Mutating an antibody Fv against a DUF6504 domain-containing protein from Chloroflexota

The binder covers a surface made of several strands and their adjoining loops, where acidic and basic side chains mix with hydrophobic patches and exposed backbone. Its target is a DUF6504 domain-containing protein from Chloroflexota, and the sequence shown may be just one domain. Every structure and binding outcome here comes from computation, not experiment.

Target sequence: MSRFYAAGEKIAVETDEAQHPMSYIWQLQHYDVENIADHWRIDEDWWQQRLWRDYFKLTTTSGYLVLIYHDLVADNWYLQRVYD

Starting Fv: VH: QVQLVQSGGEVKKPGASVKVSCKASGYTSDYYRISWVRQAPGQGLEWMGWIVLKYNLPNYEQKFQGRVTMTTDTSTGTAYMELRSLTSDDTAVYYCARPPSSRGGRTINGGLGVWGQGTTVTVSS VL: DIQLTQSPDSLAVSLGERATINCKSSQSDDSSYSSYFDVAWYQQKPGQPPKLLIYWASYRFSGVPDRFSGSGSGTDFTLTISSLQAEDVAVYYCQQHYNGTTTFGGGTKVDIK

A model of the two together, with the target as the first chain:
Amino acid sequence: MSRFYAAGEKIAVETDEAQHPMSYIWQLQHYDVENIADHWRIDEDWWQQRLWRDYFKLTTTSGYLVLIYHDLVADNWYLQRVYD
Amino acid sequence: QVQLVQSGGEVKKPGASVKVSCKASGYTSDYYRISWVRQAPGQGLEWMGWIVLKYNLPNYEQKFQGRVTMTTDTSTGTAYMELRSLTSDDTAVYYCARPPSSRGGRTINGGLGVWGQGTTVTVSS
Amino acid sequence: DIQLTQSPDSLAVSLGERATINCKSSQSDDSSYSSYFDVAWYQQKPGQPPKLLIYWASYRFSGVPDRFSGSGSGTDFTLTISSLQAEDVAVYYCQQHYNGTTTFGGGTKVDIK
Repeated sequence: MSRFYAAGEKIAVETDEAQHPMSYIWQLQHYDVENIADHWRIDEDWWQQRLWRDYFKLTTTSGYLVLIYHDLVADNWYLQRVYD
Repeated sequence: QVQLVQSGGEVKKPGASVKVSCKASGYTSDYYRISWVRQAPGQGLEWMGWIVLKYNLPNYEQKFQGRVTMTTDTSTGTAYMELRSLTSDDTAVYYCARPPSSRGGRTINGGLGVWGQGTTVTVSS
Repeated sequence: DIQLTQSPDSLAVSLGERATINCKSSQSDDSSYSSYFDVAWYQQKPGQPPKLLIYWASYRFSGVPDRFSGSGSGTDFTLTISSLQAEDVAVYYCQQHYNGTTTFGGGTKVDIK
């Protein structure tokens, strides 16, 4: 919830053809995506410095629930939250 | 597998423009970032910018800002790069490139794994 | 703006010996707790487009011989050819992606001594 304003940790991601996450590397560990529970896009301030992000709330096969996003302007992926 | 096929070489006069095309053959989606990279004779690689086929948001290297326009035609799966106000310093091979695919058909978001064959542009007076 | 300094500019190595190419970035990706670096290495032979060797600093791309390895972190990255073969004579480039911007190193020409 509160980490919307945090930078998050940059991660390496493999995606499918539609740029949906399939796996990621975080802290030198590999995580496979089990299920994408929620997906939404934000597209704000396009007239200035565009904030353009794809958010994915997803489960991993190892049992974690995480929030990651793709910064579509910078072409970076970030892990923003690990849910307890 | 995906191949990138570019338009043929061109000879241009100073002050003219050139528009190079890059078409993905085989199966692909319109979500890929297509990068444009050029190489002058005997010189290194120079990144010019990228564009996503689906989105209307190119990202240009500062050196080319104002002289380059990158566009897409999603109906044909084709990316274009137009460079205006050509000088002899623009003589180069122009490449398009995209991220690599893994063995499972996944896209690796790192590096440029698929390159077009290159388009030679010669600017002569 | 990122500057990517590659050294040496050229390198002559005997067949079967190790070649080491260095790449130094002016900018570390230190704004996060990132565990990877978006750095790639390419081989280019005359008249051909570049070929990807290494991505994410240390991952060997499919089909690349295992004598090629990448390493490094922060601002310092290395491409190593553990046992140089005749077909490895080429120009090698490093490349970094940072916040939407891509930069190539100046290249290193590798020849047989």

Binder residues are labelled HC (heavy chain) or LC (light chain), and unlabelled residues belong to the target. Numbering runs sequentially along each chain, without an antibody numbering scheme.

In the starting model, the heavy chain reaches the stretch from V13 to Q19, along with M22, R41, W52, L72 and D75. The light chain covers K10 to V13, I25, L28 and A74 to N76. Each variant is built on the baseline, the best design so far, and compared with it.

1. Summary for HC T107Y with LC Y59T: a predicted setback. In CDR-H3, the new tyrosine keeps the threonine's backbone hydrogen bond to T15 and adds contact with T15, D16 and E17. In CDR-L2, however, the short threonine loses the old ring's contact with I25. HC I108 also leaves E14, and LC S35 leaves L28. These losses may outweigh the gain, and the baseline stays.

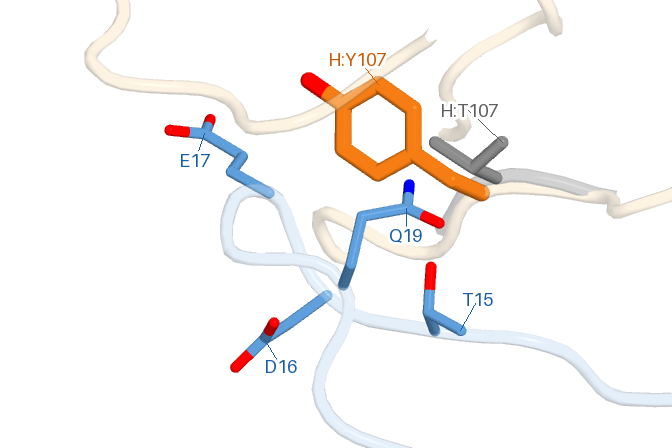
HC T107Y beside T15, D16, E17 and Q19, with the old side chain gray, the new one orange and target residues blue. Only one of the repeated predictions is pictured each time, with dashes for its possible hydrogen bonds; the discussion ignores those that don't recur across predictions.

2. HC T107F with HC N109R seems to diminish predicted affinity. Phenylalanine keeps the bond to T15 and lies along T15 to E17, much as tyrosine does. Nearby in CDR-H3, arginine reaches D75 and bonds to its backbone, but the asparagine's backbone pairing with V13 is gone. HC Y55 also loses its packing against R41. Reaching an acidic residue may be poor compensation for that backbone pairing, so neither mutation is kept.

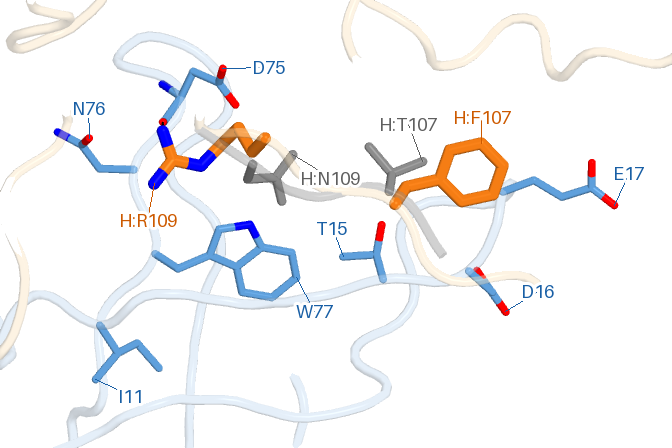
HC T107F and HC N109R with I11, T15 to E17 and D75 to W77.

3. The HC N109I and LC H97A changes seem to hurt predicted binding badly. In the baseline, HC N109 pairs with the V13 backbone, while LC H97 in CDR-L3 bonds to the A74 backbone and rests against D75. The variant cannot be placed reliably, so its contacts are unknown. Removing two polar side chains is a plausible cause, though their effects cannot be separated. Both mutations are dropped.

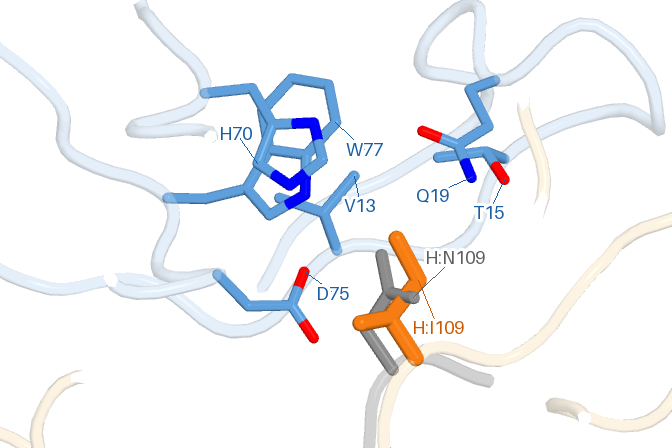
HC N109I with V13, T15, Q19, H70, D75 and W77.

4. The variant carrying HC R33Y and HC I34L behaves as a severely compromised binder in the prediction. HC R33, in CDR-H1, normally lies against D75, forms a salt bridge with it and bonds to the L72 backbone. Its neighbour HC I34 has no lasting target contact. No trustworthy binding mode emerges, and since tyrosine cannot supply the positive charge, the arginine is the likelier loss. The baseline stands.

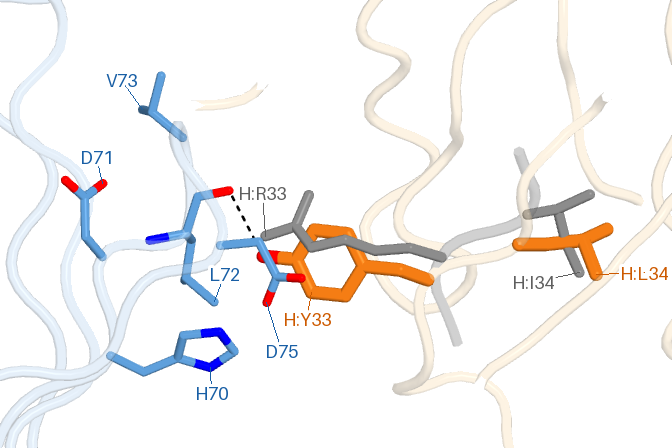
HC R33Y and HC I34L near H70, D71, L72, V73 and D75.

5. With HC R33Y and HC T107Y, predicted engagement with the target likely fades sharply. The pair removes the arginine that holds L72 and D75 and enlarges the residue paired with T15. Again the position of the Fv is uncertain. Because HC T107Y still allows a defined complex in variant 1, suspicion falls mainly on HC R33Y. The pair is set aside.

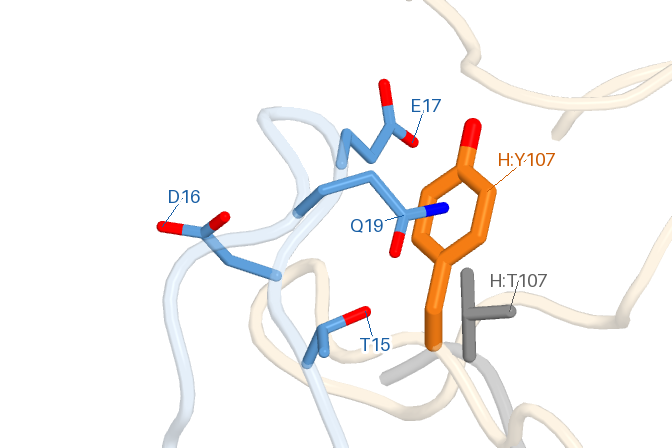
HC T107Y with T15, D16, E17 and Q19.

6. Summary for HC Y31G with LC N99Y: a computed setback. The CDR-H1 tyrosine covers A18 and Q19, whereas glycine only grazes E17 and Q19. In CDR-L3, the asparagine's hydrogen bond to N76 gives way to faint tyrosine contacts with A74, N76 and Y78. The HC N109 pairing with V13 and the LC S35 contact with L28 also disappear. Both positions trade defined interactions for marginal ones, and the baseline is unchanged.

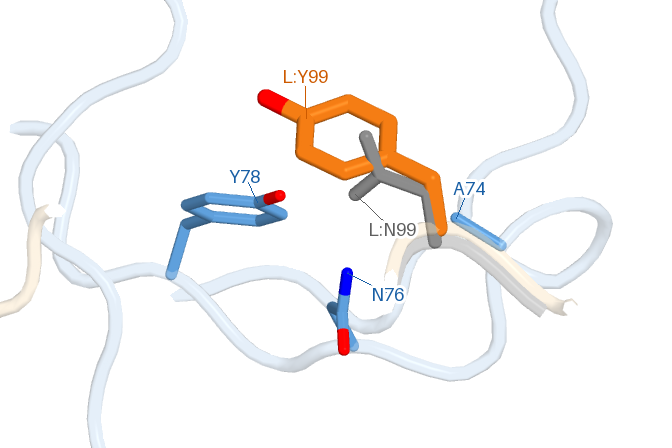
LC N99Y beside A74, N76 and Y78.

7. LC Y33S with LC H97W seems to lower modelled affinity. LC position 33, in CDR-L1, has no persistent target contact before or after. Tryptophan still leans on D75 but lacks the histidine's bond to the A74 backbone. HC S101 gains a hydrogen bond to E17, while the bonds from HC N109 to V13 and from LC N99 to N76 vanish. The larger ring may disturb this polar network. Neither mutation carries forward.

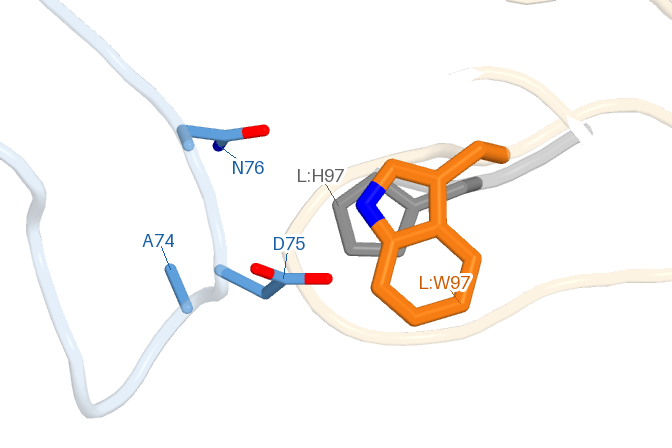
LC H97W beside A74, D75 and N76.

8. The HC Y32H and LC Y33G changes seem to help predicted binding. At HC position 32 in CDR-H1, a glancing contact with E17 becomes an equally light one with Q19. LC position 33 stays clear of the target as either residue. These contacts do not explain the gain, although an effect on loop shape or flexibility is possible. Both mutations enter the baseline.

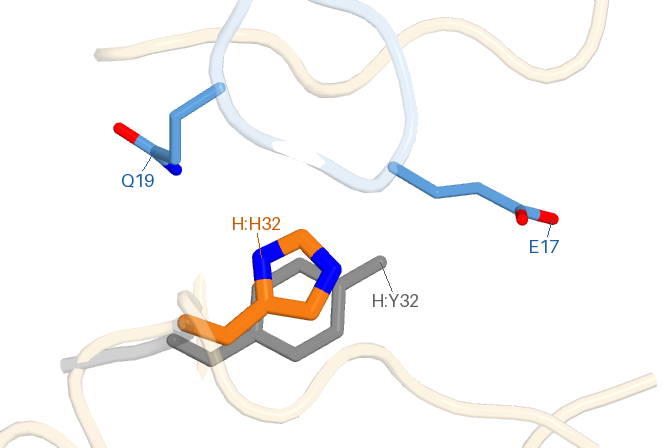
HC Y32H near E17 and Q19.

9. The variant with HC L57F and HC N109D is modelled as a binder roughly equivalent to the baseline. In CDR-H2, phenylalanine sits against W52 as leucine does. Aspartate preserves the backbone pairing with V13 and replaces the asparagine's packing against W77, seen in the current baseline, with a hydrogen bond. It also brings a negative charge close to D75, which may offset that bond. The baseline stays.

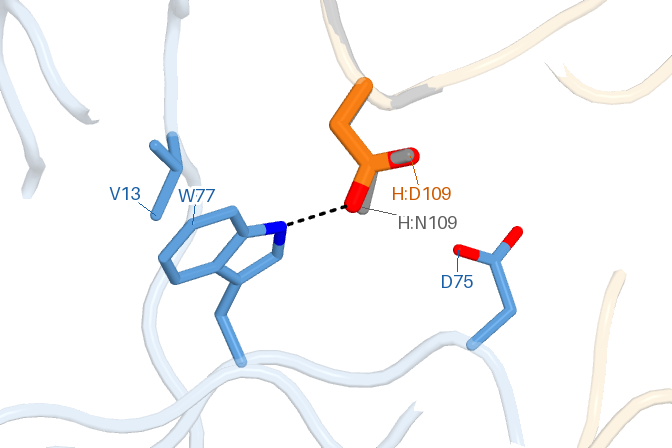
HC N109D with V13, D75 and W77.

10. With LC S31W and LC H97S, computed engagement likely falls steeply. In CDR-L1, tryptophan turns a light touch on K10 into packing against K10 and Y78. The serine at LC 97, however, gives up A74 and D75 and merely brushes K10, and LC N99 loses N76. HC N109 swaps its V13 backbone pairing and W77 contact for other hydrogen bonds to V13 and T15, while HC S101 gains one to E17. The new contacts apparently cannot make up for the loosened grip on A74 to N76, and both mutations are discarded.

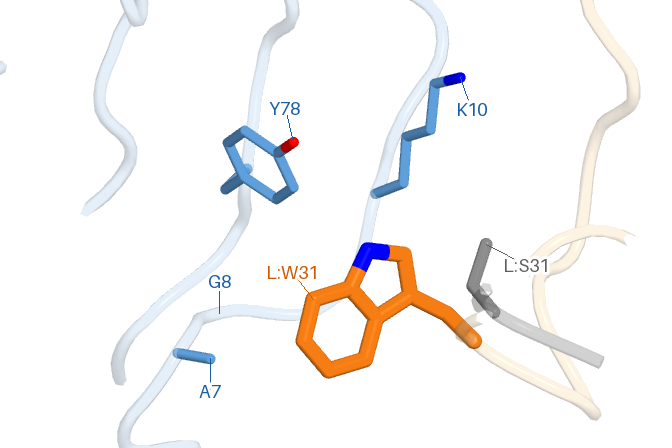
LC S31W with A7, G8, K10 and Y78.

11. Summary for HC N59W with LC Y36L: a setback in the model. In CDR-H2, tryptophan makes firm contact with V73, which asparagine only skims. In CDR-L1, leucine keeps I11 and A12 but loses the tyrosine's contact with K10. HC R106 also loses packing against E14 and a salt bridge to D32. The broad aromatic ring may suit the K10 to A12 strand better than leucine does. The baseline is retained.

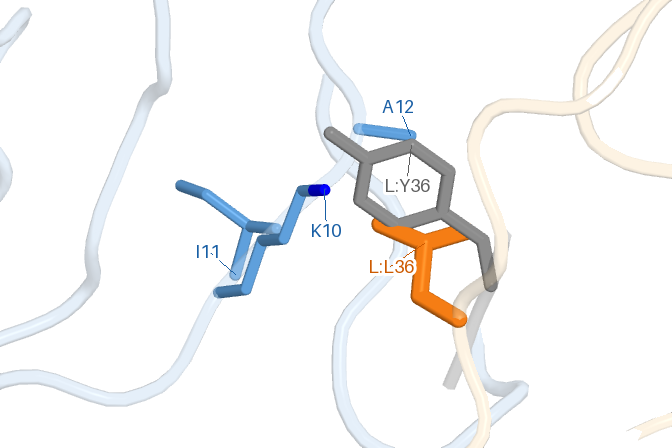
LC Y36L beside K10, I11 and A12.

12. HC Y31F with HC R33I seems to weaken predicted affinity greatly. The first mutation removes just a hydroxyl from the ring covering A18 and Q19. The second removes the charge and hydrogen-bond donors directed at D75 and L72. The resulting complex is too uncertain to read, as with tyrosine at HC 33, which points to the missing arginine. Neither mutation is adopted.

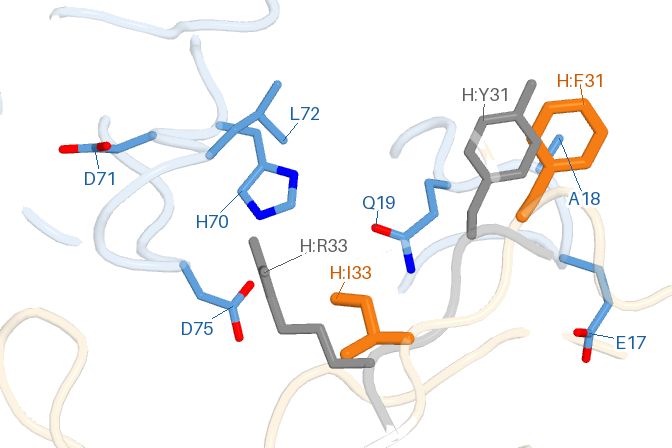
HC Y31F and HC R33I with E17 to Q19, H70 to L72 and D75.

13. The LC S35Y and LC N99D changes seem to strengthen predicted binding. In CDR-L1, serine contacts only L28, while tyrosine spans Q27 and L28. In CDR-L3, aspartate keeps the asparagine's hydrogen bond to N76 and adds a salt bridge to K10. LC D29, already paired with that lysine, now rests against it too. Wider coverage and complementary charge could both contribute, and the two mutations join the baseline together.

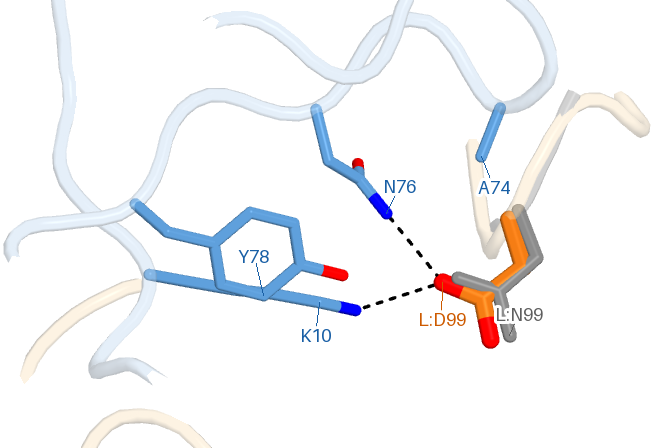
LC N99D with K10, A74, N76 and Y78.

14. The variant combining HC T107Y and HC N109S behaves as a poorer binder in the model. Tyrosine keeps the T15 backbone bond and reaches D16 and E17. Serine keeps the V13 pairing and adds another bond to that backbone, but loses W77. As in variant 1, HC I108 comes away from E14, hinting that the tyrosine shifts its neighbour. The baseline holds.

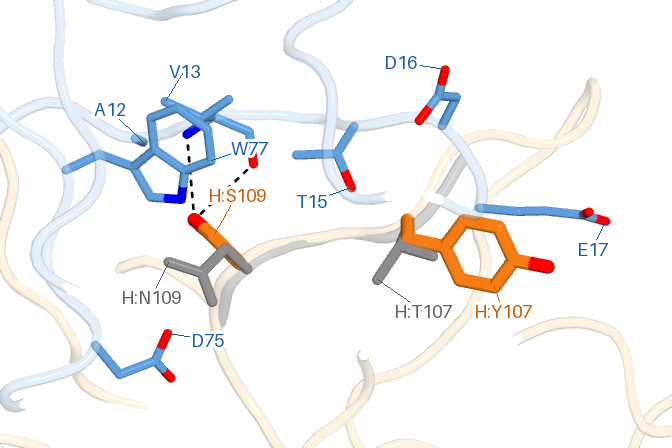
HC T107Y and HC N109S with A12, V13, T15 to E17, D75 and W77.

15. With HC R33Y and LC S32E, predicted engagement likely drops a long way. The CDR-L1 serine lies at the fringe of K10, so glutamate could in principle pair with the lysine. No dependable binding mode is found to test that idea, probably because the arginine's hold on L72 and D75 is removed. Both mutations are left behind.

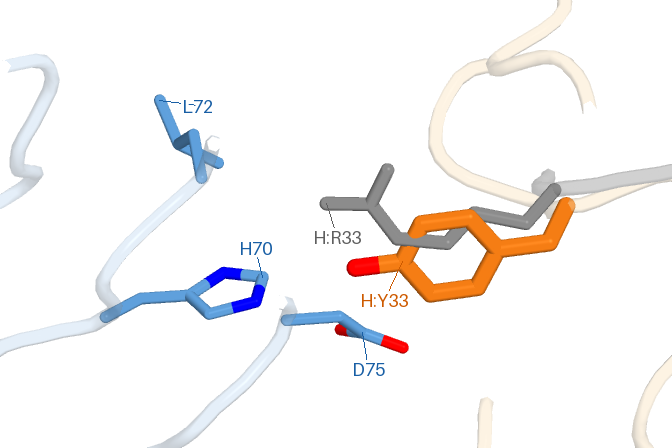
HC R33Y near H70, L72 and D75, with the variant laid onto the earlier design's pose.

16. Summary for HC R33Y with HC T107Y: a large predicted setback. This repeats variant 5 on the current baseline, replacing the partners of D75 and T15, and again the Fv has no well-defined placement. The added light-chain contacts apparently cannot compensate, so the baseline stays.

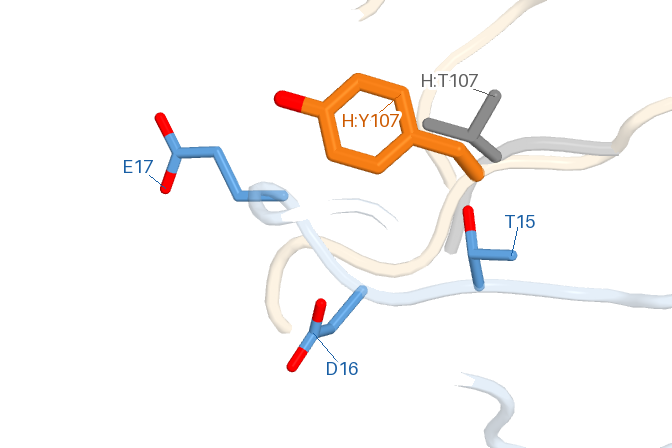
HC T107Y beside T15, D16 and E17.

The best design overall is variant 13, which carries HC Y32H, LC Y33G, LC S35Y and LC N99D. Its interface is modelled with confidence, and it is predicted to bind far better than the starting Fv.

Final Fv: VH: QVQLVQSGGEVKKPGASVKVSCKASGYTSDYHRISWVRQAPGQGLEWMGWIVLKYNLPNYEQKFQGRVTMTTDTSTGTAYMELRSLTSDDTAVYYCARPPSSRGGRTINGGLGVWGQGTTVTVSS VL: DIQLTQSPDSLAVSLGERATINCKSSQSDDSSGSYYFDVAWYQQKPGQPPKLLIYWASYRFSGVPDRFSGSGSGTDFTLTISSLQAEDVAVYYCQQHYDGTTTFGGGTKVDIK

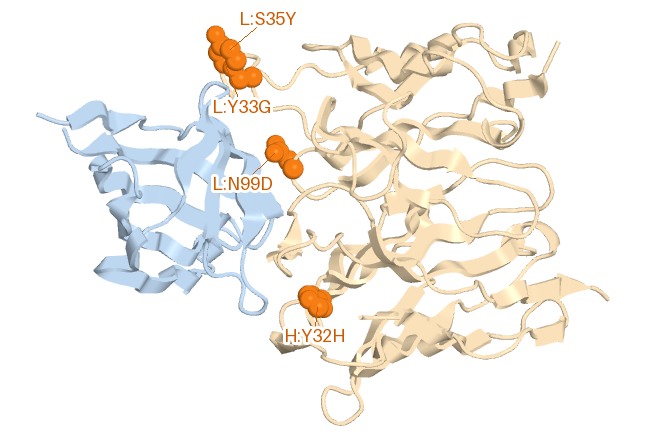
The whole final complex, with the target pale blue, the binder pale orange and side chains that differ from the start as orange spheres.

For this target, the predictions favor a polar grip on the L72 to N76 region. That means arginine at HC 33 for D75 and the L72 backbone, and histidine at LC 97 for D75 and the A74 backbone. Every variant replacing either fares worse, although each also carries a second mutation.

They also favor keeping CDR-H3 paired with the target backbone, through threonine at HC 107 and asparagine, or possibly aspartate, at HC 109, while HC R106 balances the charge of E14. K10 suits acidic partners at LC 29 and LC 99. Aromatic rings at HC 31, LC 35, LC 36, LC 56 and LC 59 cover the surrounding surface, and W52 appears to accept leucine or phenylalanine at HC 57. HC H32 and LC G33 are favored as a pair, for reasons the contacts leave open.

The predictions argue against removing the charge at HC 33, shrinking rings that already cover the target, or placing aromatics at HC 107. Above all, they discourage adding bulk for new contacts when existing hydrogen bonds and packing are lost along the way.